# Designing an antibody Fv against a bacterial TfoX/Sxy family protein

Target, a TfoX/Sxy family protein: MPYNEALAEKVRRALAGTEGLTEKKMFGGVAFLVDGAMCVGVDKDDLIVRCAKEETDALLAQEGVREFDLYGGRPMKGWLLLGPEATGTAAGFTAWIDFARGQALRPQKSAGRRPKTP

Starting Fv, numbered sequentially along each chain: VH: EVQLVESGGGLVQPGGSLRLSCAASGFTYIIPPMHWVRQAPGKGLEWVASIGYYAGFAYYADSVKGRFTISADTSKNTAYLQMNSLRAEDTAVYYCARANIKKGSLYWGQGTLVTVSS VL: DIQMTQSPSSLSASVGDRVTITCRASQSTDNDVAWYQQKPGKAPKLLIYSDDTLQSGVPSRFSGSRSGTDFTLTISSLQPEDFATYYCQQHEDGSITFGQGTKVEIK

Folding the sequences together gives this model.
Amino acid sequence: MPYNEALAEKVRRALAGTEGLTEKKMFGGVAFLVDGAMCVGVDKDDLIVRCAKEETDALLAQEGVREFDLYGGRPMKGWLLLGPEATGTAAGFTAWIDFARGQALRPQKSAGRRPKTP
Amino acid sequence: EVQLVESGGGLVQPGGSLRLSCAASGFTYIIPPMHWVRQAPGKGLEWVASIGYYAGFAYYADSVKGRFTISADTSKNTAYLQMNSLRAEDTAVYYCARANIKKGSLYWGQGTLVTVSS
Amino acid sequence: DIQMTQSPSSLSASVGDRVTITCRASQSTDNDVAWYQQKPGKAPKLLIYSDDTLQSGVPSRFSGSRSGTDFTLTISSLQPEDFATYYCQQHEDGSITFGQGTKVEIK
Repeated sequence: MPYNEALAEKVRRALAGTEGLTEKKMFGGVAFLVDGAMCVGVDKDDLIVRCAKEETDALLAQEGVREFDLYGGRPMKGWLLLGPEATGTAAGFTAWIDFARGQALRPQKSAGRRPKTP
Repeated sequence: EVQLVESGGGLVQPGGSLRLSCAASGFTYIIPPMHWVRQAPGKGLEWVASIGYYAGFAYYADSVKGRFTISADTSKNTAYLQMNSLRAEDTAVYYCARANIKKGSLYWGQGTLVTVSS
Repeated sequence: DIQMTQSPSSLSASVGDRVTITCRASQSTDNDVAWYQQKPGKAPKLLIYSDDTLQSGVPSRFSGSRSGTDFTLTISSLQPEDFATYYCQQHEDGSITFGQGTKVEIK
């Protein structure tokens, strides 16, 4: 499944200059990592971001935020799927990129597991 | 109903300091960033500073870098602007604003006047 | 950094006139533009968001459009309450950019 190349380019530009940034192709998508920690994933037209497991339910109440599930259908706490309603404006895109960068810089105590190839 | 209420404006001498507060209410989400925007008498709108929610990522206009510090207390849904080394050209109405990430627009407070004069 | 150059800086018009205000971005972007109306002593009021979407409660005589790096606010038939200053606004990475403003005055 190809990912939206234009969306991935937006993420790449937004994260440019971030120390420790790397890219890795995954699941027919692309992952952007900061010092090896997952920051933002791009899958189709959605972004994948980490959050603290205990914050997942509160963040799911945000507009355009959905449960991220690994193939096999189980939702994963500590991970969020962000659709166009969340990231379709520059304000929303920038806010969620900043959130994701903040999560990648936090200690890993409450970090969710990295998404796996289906 | 969303509200933004600024406080802390007043008269201060050049070289002085002042701390502005912006209390937000009626917002159900913590992701949208907070901004300070100022308007000098008879002039246009000028962005001053922004703060994202996690890790305190802060952004500043060149005209205020090194003198102003934006901060937030997310538990109180409040943003602050610490203004040091104030100059006459900092005289303005200071608006608190918050991103409407769905629309890509801003919610506005009513402003607080800062006058920097001998 | 993207700059928004707004024109004209001021204009004089009569009730019933068609008024057009333009913002030009210094670089091509995918970023959306919002338009605000501001009257003296008041905070800006949202008119248009996402380039061309009318805010709820705003009269249909207001419209927005985009062509490349040019963003336009149009008032199809100016009314007495439309004499104000207008600003375009764009979000950037971490910041906000405003046009310089257009003052619309009664002639």

All structures and binding outcomes here are computed predictions, not assay measurements.

## Round 1: VH Y to R at position 29, Y to D at 54, G to Y at 104

Q: How does this variant compare with the reference, the best design so far?

A: It falls far behind in the prediction, so the starting design stays. No reliable pose emerges. Originally, VH Y29 hydrogen-bonds to the backbone of target A61, VH Y54 engages target E55 and F99, and VH G104 grazes target T89 and A91. Lost aromatic contacts, repulsion from E55 or crowding could each contribute.

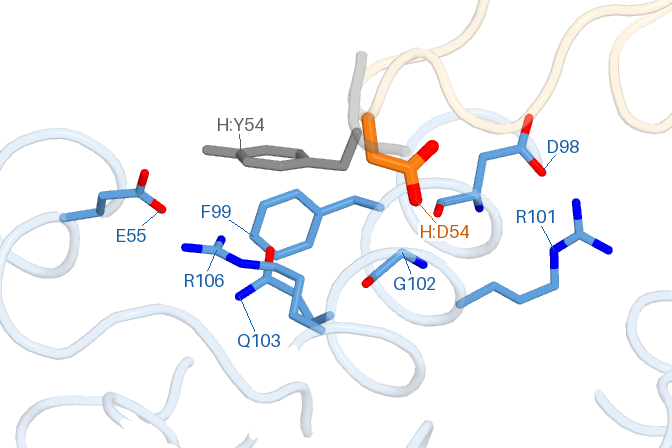
VH Y to D at position 54, overlaid on the earlier pose near target E55 and F99, with the old side chain gray, the new orange and target residues blue. The close-ups each come from a single predicted structure, whose polar contacts are dashed; the text follows the consensus of the predictions, so the two can differ.

## Round 2: VL H to Y at position 91

Q: What does a larger ring do in CDR-L3?

A: It is predicted to weaken binding and is dropped. Like histidine, tyrosine rests against target A90 and A91, but VL D32 loses its hydrogen bond to the A90 backbone. The extra bulk may disturb the fit at this helix's tip.

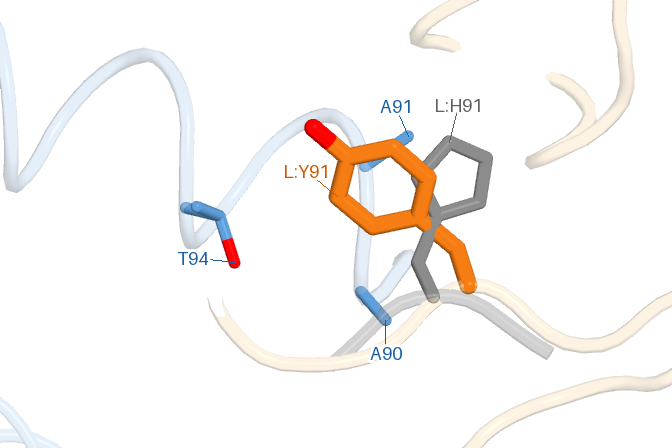
VL H to Y at position 91, with target A90, A91 and T94.

## Round 3: VH I to V at position 31, G to D at 56, G to D at 104

Q: What follows from substituting in every VH binding loop?

A: The variant outperforms in silico and becomes the reference. VH V31 keeps isoleucine's contacts with target A95 and W96, gives up L59 and F99, and adds a backbone hydrogen bond to Q62. Where glycines offered little, VH D56 forms a salt bridge with target R106, and VH D104 hydrogen-bonds to the backbone of target A90 and A91. Aspartate plausibly suits the exposed amides at a helix's start, though no substitution earns the credit alone.

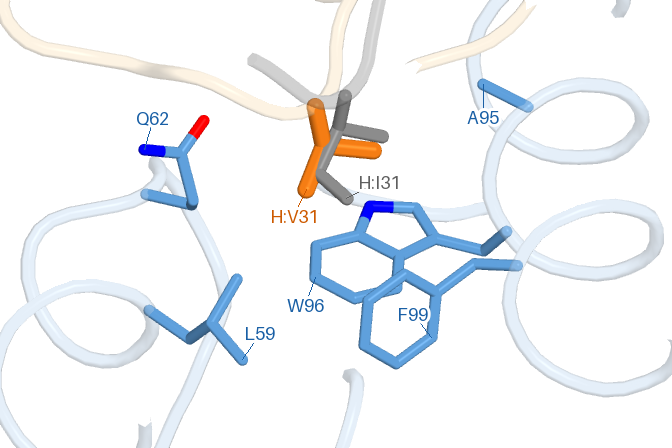
VH I to V at position 31, with target Q62, A95 and W96.

## Round 4: VH Y to N at position 53

Q: What happens when this CDR-H2 ring becomes a small amide?

A: Predicted binding is about the same, and the reference stays. VH Y53 lies against target F99, whereas asparagine finds no lasting partner. That aromatic contact seems dispensable here.

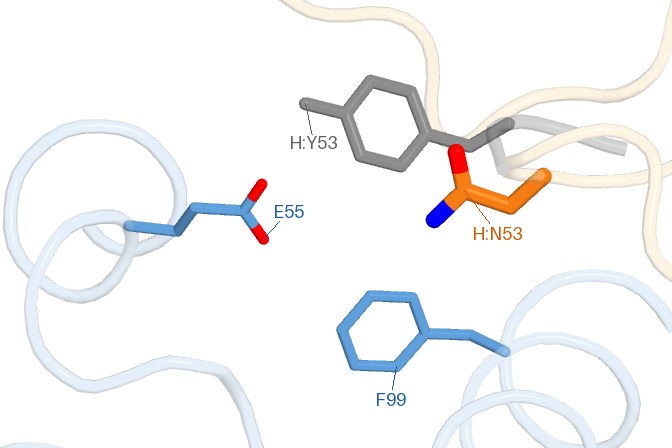
VH Y to N at position 53, with target E55 and F99.

## Round 5: VH Y to G at position 59

Q: How does removing this CDR-H2 side chain play out?

A: The variant comes out level in the prediction and is not kept. VH Y59's hydrogen bond to target D98 disappears. Other contacts rearrange, with VH V31 reaching target F99, which may compensate.

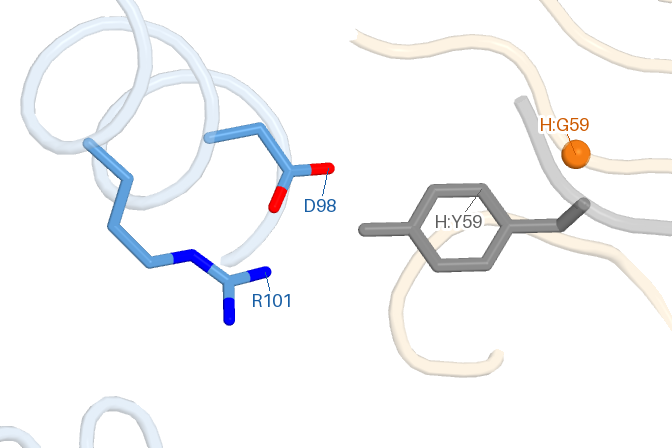
VH Y to G at position 59, with target D98 and R101.

## Round 6: VH V to M at position 31, F to T at 57, K to N at 102

Q: How do these substitutions fare together?

A: They underperform in silico and are discarded. VH M31 loses valine's hold on target Q62, A95 and W96. VH T57 touches target D98 but misses R101 and G102, which phenylalanine covers. VH N102 trades a salt bridge with target E63 for hydrogen bonds to the E63 and E85 backbone. Poorer nonpolar packing is one possible cause.

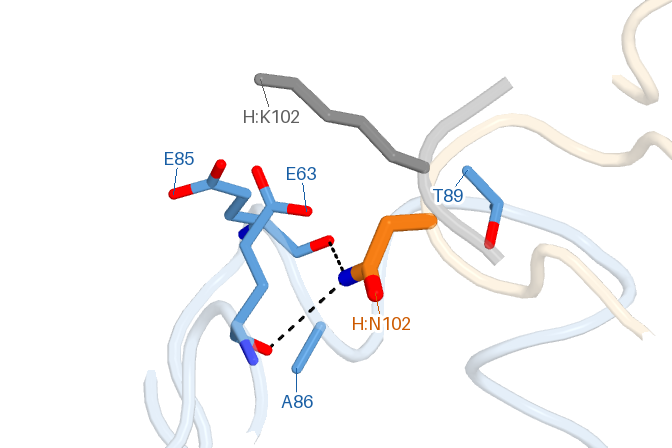
VH K to N at position 102, with target E63 and E85.

## Round 7: VH Y to T at position 54, F to W at 57, Y to D at 59

Q: What does reworking CDR-H2 do?

A: It is predicted to weaken binding, so the reference stands. The pose shifts, and VH T54 loses tyrosine's contacts with target E55, F99 and R106. VH W57 hydrogen-bonds to target D98 but leaves R101 and G102. VH D59 loses tyrosine's bond to D98, possibly repelled by that acid.

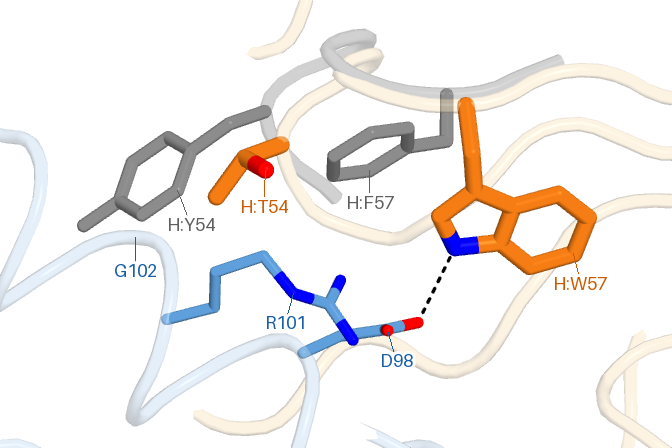
VH F to W at position 57 and Y to T at 54, with the old binder overlaid on the new pose near target D98, R101 and G102.

## Round 8: VH Y to E at position 29

Q: What is the effect of an acid in CDR-H1?

A: It is predicted to strengthen binding, and this variant becomes the reference. Tyrosine lies against target Q62 and E63; glutamate keeps the Q62 contact but puts a like charge near E63, so local chemistry hardly explains the gain. The benefit may be indirect, as VH V31 reaches target F99 and VH Y53 hydrogen-bonds to target E55.

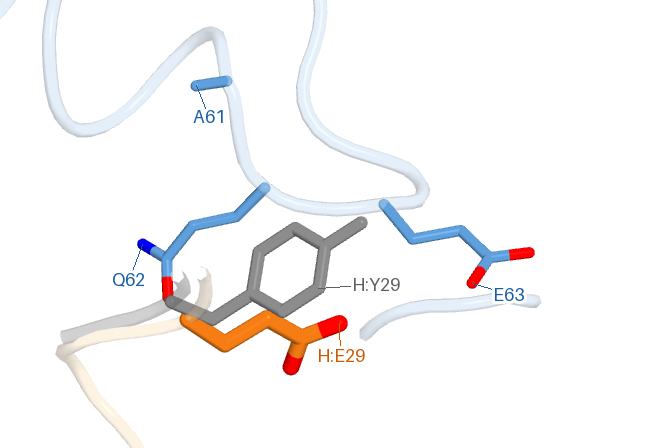
VH Y to E at position 29, with target A61, Q62 and E63.

## Round 9: VH I to P at position 30, Y to P at 54, D to I at 104

Q: How do prolines and an isoleucine fare in these loops?

A: They underperform severely in silico and are dropped, yielding no trustworthy pose. In the reference, VH I30 touches target L59 and bonds through its backbone to Q62, while VH Y54 spans target F99, G102, Q103 and R106. Proline lacks a backbone NH, and isoleucine cannot reproduce VH D104's side-chain hydrogen bonding, but the cause remains unresolved.

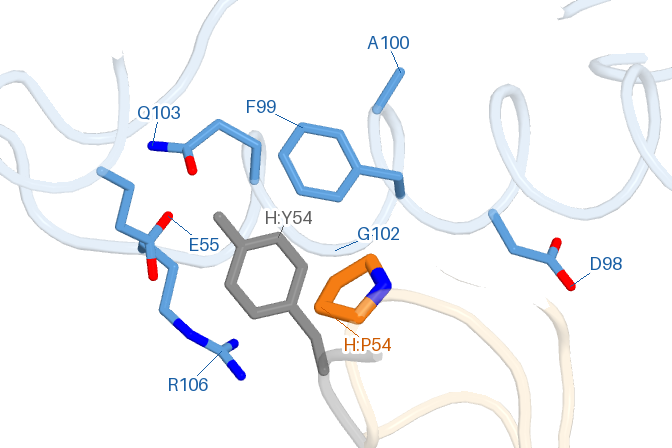
VH Y to P at position 54, overlaid on the earlier pose near target F99, Q103 and R106.

## Round 10: VH Y to P at position 54, Y to F at 59; VL D to G at 93

Q: What does that CDR-H2 proline do in different company?

A: Predicted binding is essentially unchanged, and the reference stays. VH P54 retains only the target F99 contact, VH F59 loses the hydrogen bond to target D98, and VL G93 skims target T94 as aspartate does. Since proline is tolerated here, round 9's failure probably involves VH position 30 or 104.

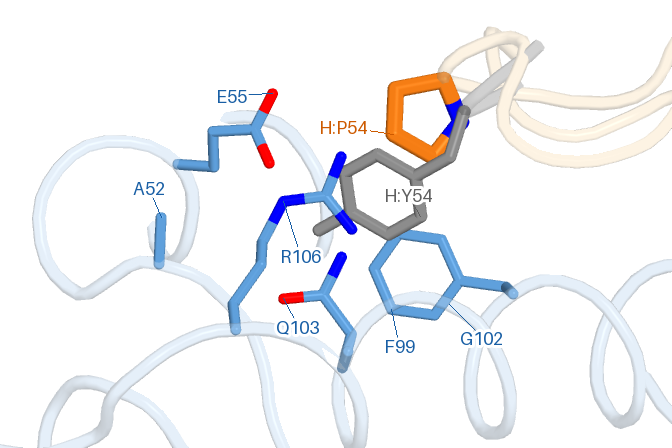
VH Y to P at position 54, with target F99, G102 and Q103.

## Round 11: VH I to S at position 30, I to V at 101; VL E to Y at 92

Q: What comes of shrinking these isoleucines while adding a tyrosine?

A: The variant comes out behind in the prediction and is discarded. VH S30 hydrogen-bonds to target Q62 but loses L59. VH V101 preserves the backbone bond to target T89 and the contact with G92, adding A91. VL Y92 loses glutamate's faint touch on target T94. The missing hydrophobic contact with L59 is a plausible cost.

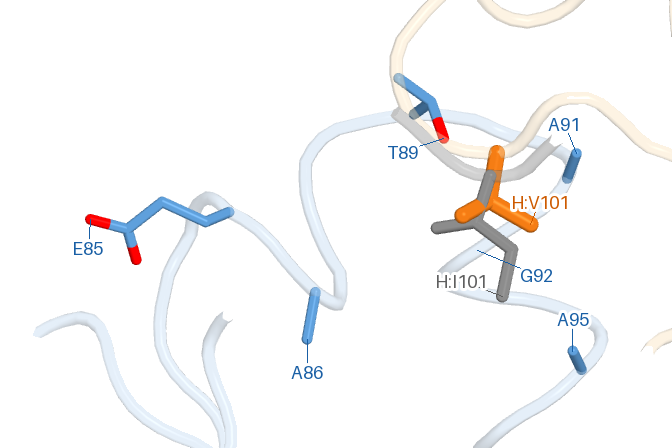
VH I to V at position 101, with target T89, A91 and G92.

## Round 12: VH P to H at position 33; VL N to G at 31, E to Y at 92

Q: How does this combination across both chains compare?

A: It comes out ahead in the prediction and is the new reference. Where proline only brushes target A95, VH H33 rests against it and hydrogen-bonds to target D98. VL G31 largely releases target A90, VL Y92 has no steady partner, and VL D30 gains a salt bridge with target K10. Histidine's combined packing and bonding may help, but its effect is not isolated.

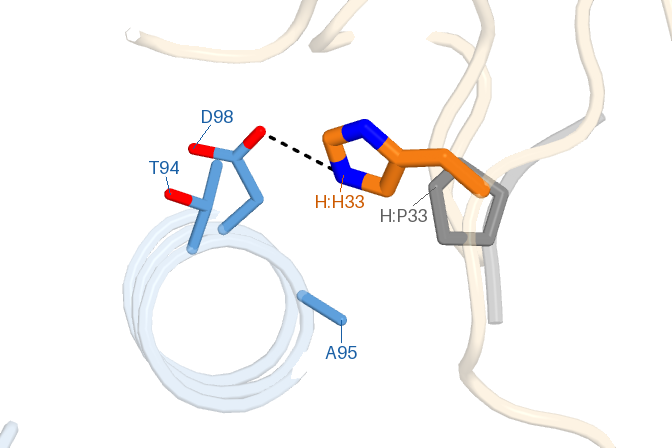
VH P to H at position 33, with target T94, A95 and D98.

## Round 13: VL D to Q at position 30

Q: What does neutralizing this CDR-L1 residue do?

A: It makes no clear difference in silico, so aspartate stays. The salt bridge with target K10 vanishes, and glutamine merely grazes target A90. The bridge may add little, or a new backbone bond from VL D93 to target T94 may offset its loss.

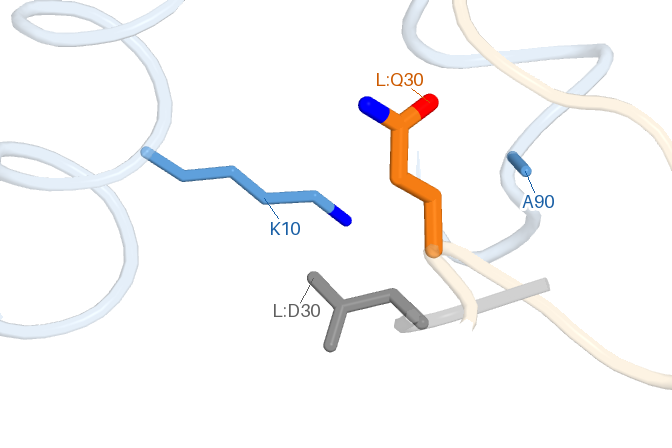
VL D to Q at position 30, with target K10 and A90.

## Round 14: VH I to E at position 30, F to H at 57, Y to D at 59

Q: What happens with more polar residues in CDR-H1 and CDR-H2?

A: They are predicted to weaken binding sharply and are dropped. VH E30 keeps the backbone bond to target Q62 but loses L59. VH H57 scarcely reaches the surface phenylalanine covers, target D98, R101, G102 and L105. VH D59 again loses the D98 bond. Since glycine is tolerated at 59, lost packing or added negative charge seems likelier to matter.

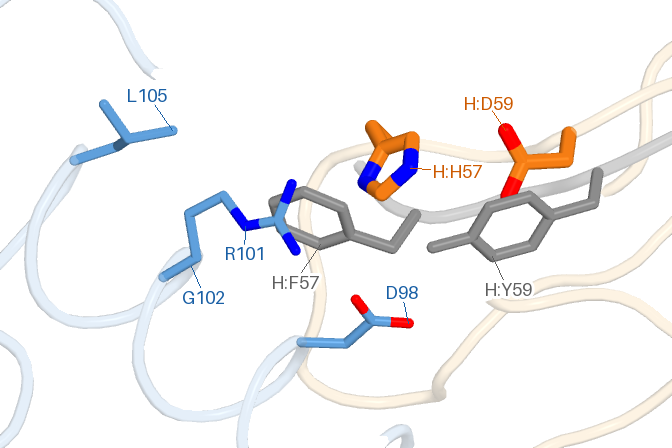
VH F to H at position 57 and Y to D at 59, with target D98, R101, G102 and L105.

## Round 15: VH F to Y at position 57, A to E at 99; VL D to E at 93

Q: How do these larger side chains fare?

A: They fall far behind in the prediction, and the reference stands. The pose shifts, leaving VH Y57 with only target R101 from phenylalanine's patch. VH E99 presses against target A91, which alanine just brushes, and VL E93 drifts from target T94 toward R13. A charge against nonpolar A91 could be disruptive, so the added hydroxyl cannot be singled out.

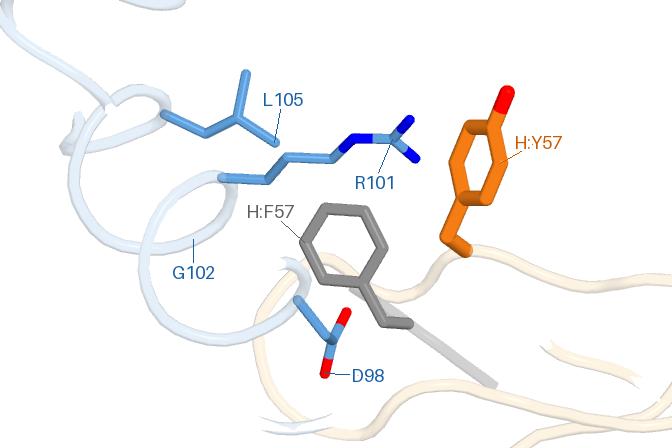
VH F to Y at position 57, with target D98, R101, G102 and L105.

## The resulting design

The best design comes from round 12 and also carries the substitutions of rounds 3 and 8. With a confidently modelled interface, it far outperforms the start in silico.

Final Fv: VH: EVQLVESGGGLVQPGGSLRLSCAASGFTEIVPHMHWVRQAPGKGLEWVASIGYYADFAYYADSVKGRFTISADTSKNTAYLQMNSLRAEDTAVYYCARANIKKDSLYWGQGTLVTVSS VL: DIQMTQSPSSLSASVGDRVTITCRASQSTDGDVAWYQQKPGKAPKLLIYSDDTLQSGVPSRFSGSRSGTDFTLTISSLQPEDFATYYCQQHYDGSITFGQGTKVEIK

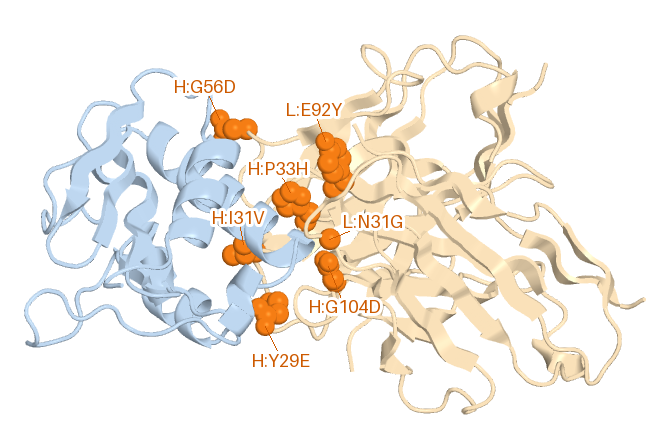
The whole final complex, with the target pale blue, the binder pale orange and side chains differing from the start as orange spheres.

## What this target wants from a binder

The predictions favor nonpolar side chains against the target's helices: VH I30 at L59, compact VH V31 at A95, W96 and F99, and VH F57 across D98, R101, G102 and L105. Every variant replacing VH I30 or F57 falls behind, though always with other substitutions present.

Favored polar partners are VH H33 for target D98, VH D56 for target R106 and VH D104 for the backbone around target A91, each introduced within a group. Individually, glutamate beats tyrosine at VH 29, and histidine beats tyrosine at VL 91.

VH 53, 54 and 59 and VL 30 tolerate some lost contacts. The predictions argue against extra bulk or charge beside target A90 and A91 at VL 91 or VH 99, acids at VH 59 near target D98, and giving up the hydrophobic contacts of VH 30 and 57.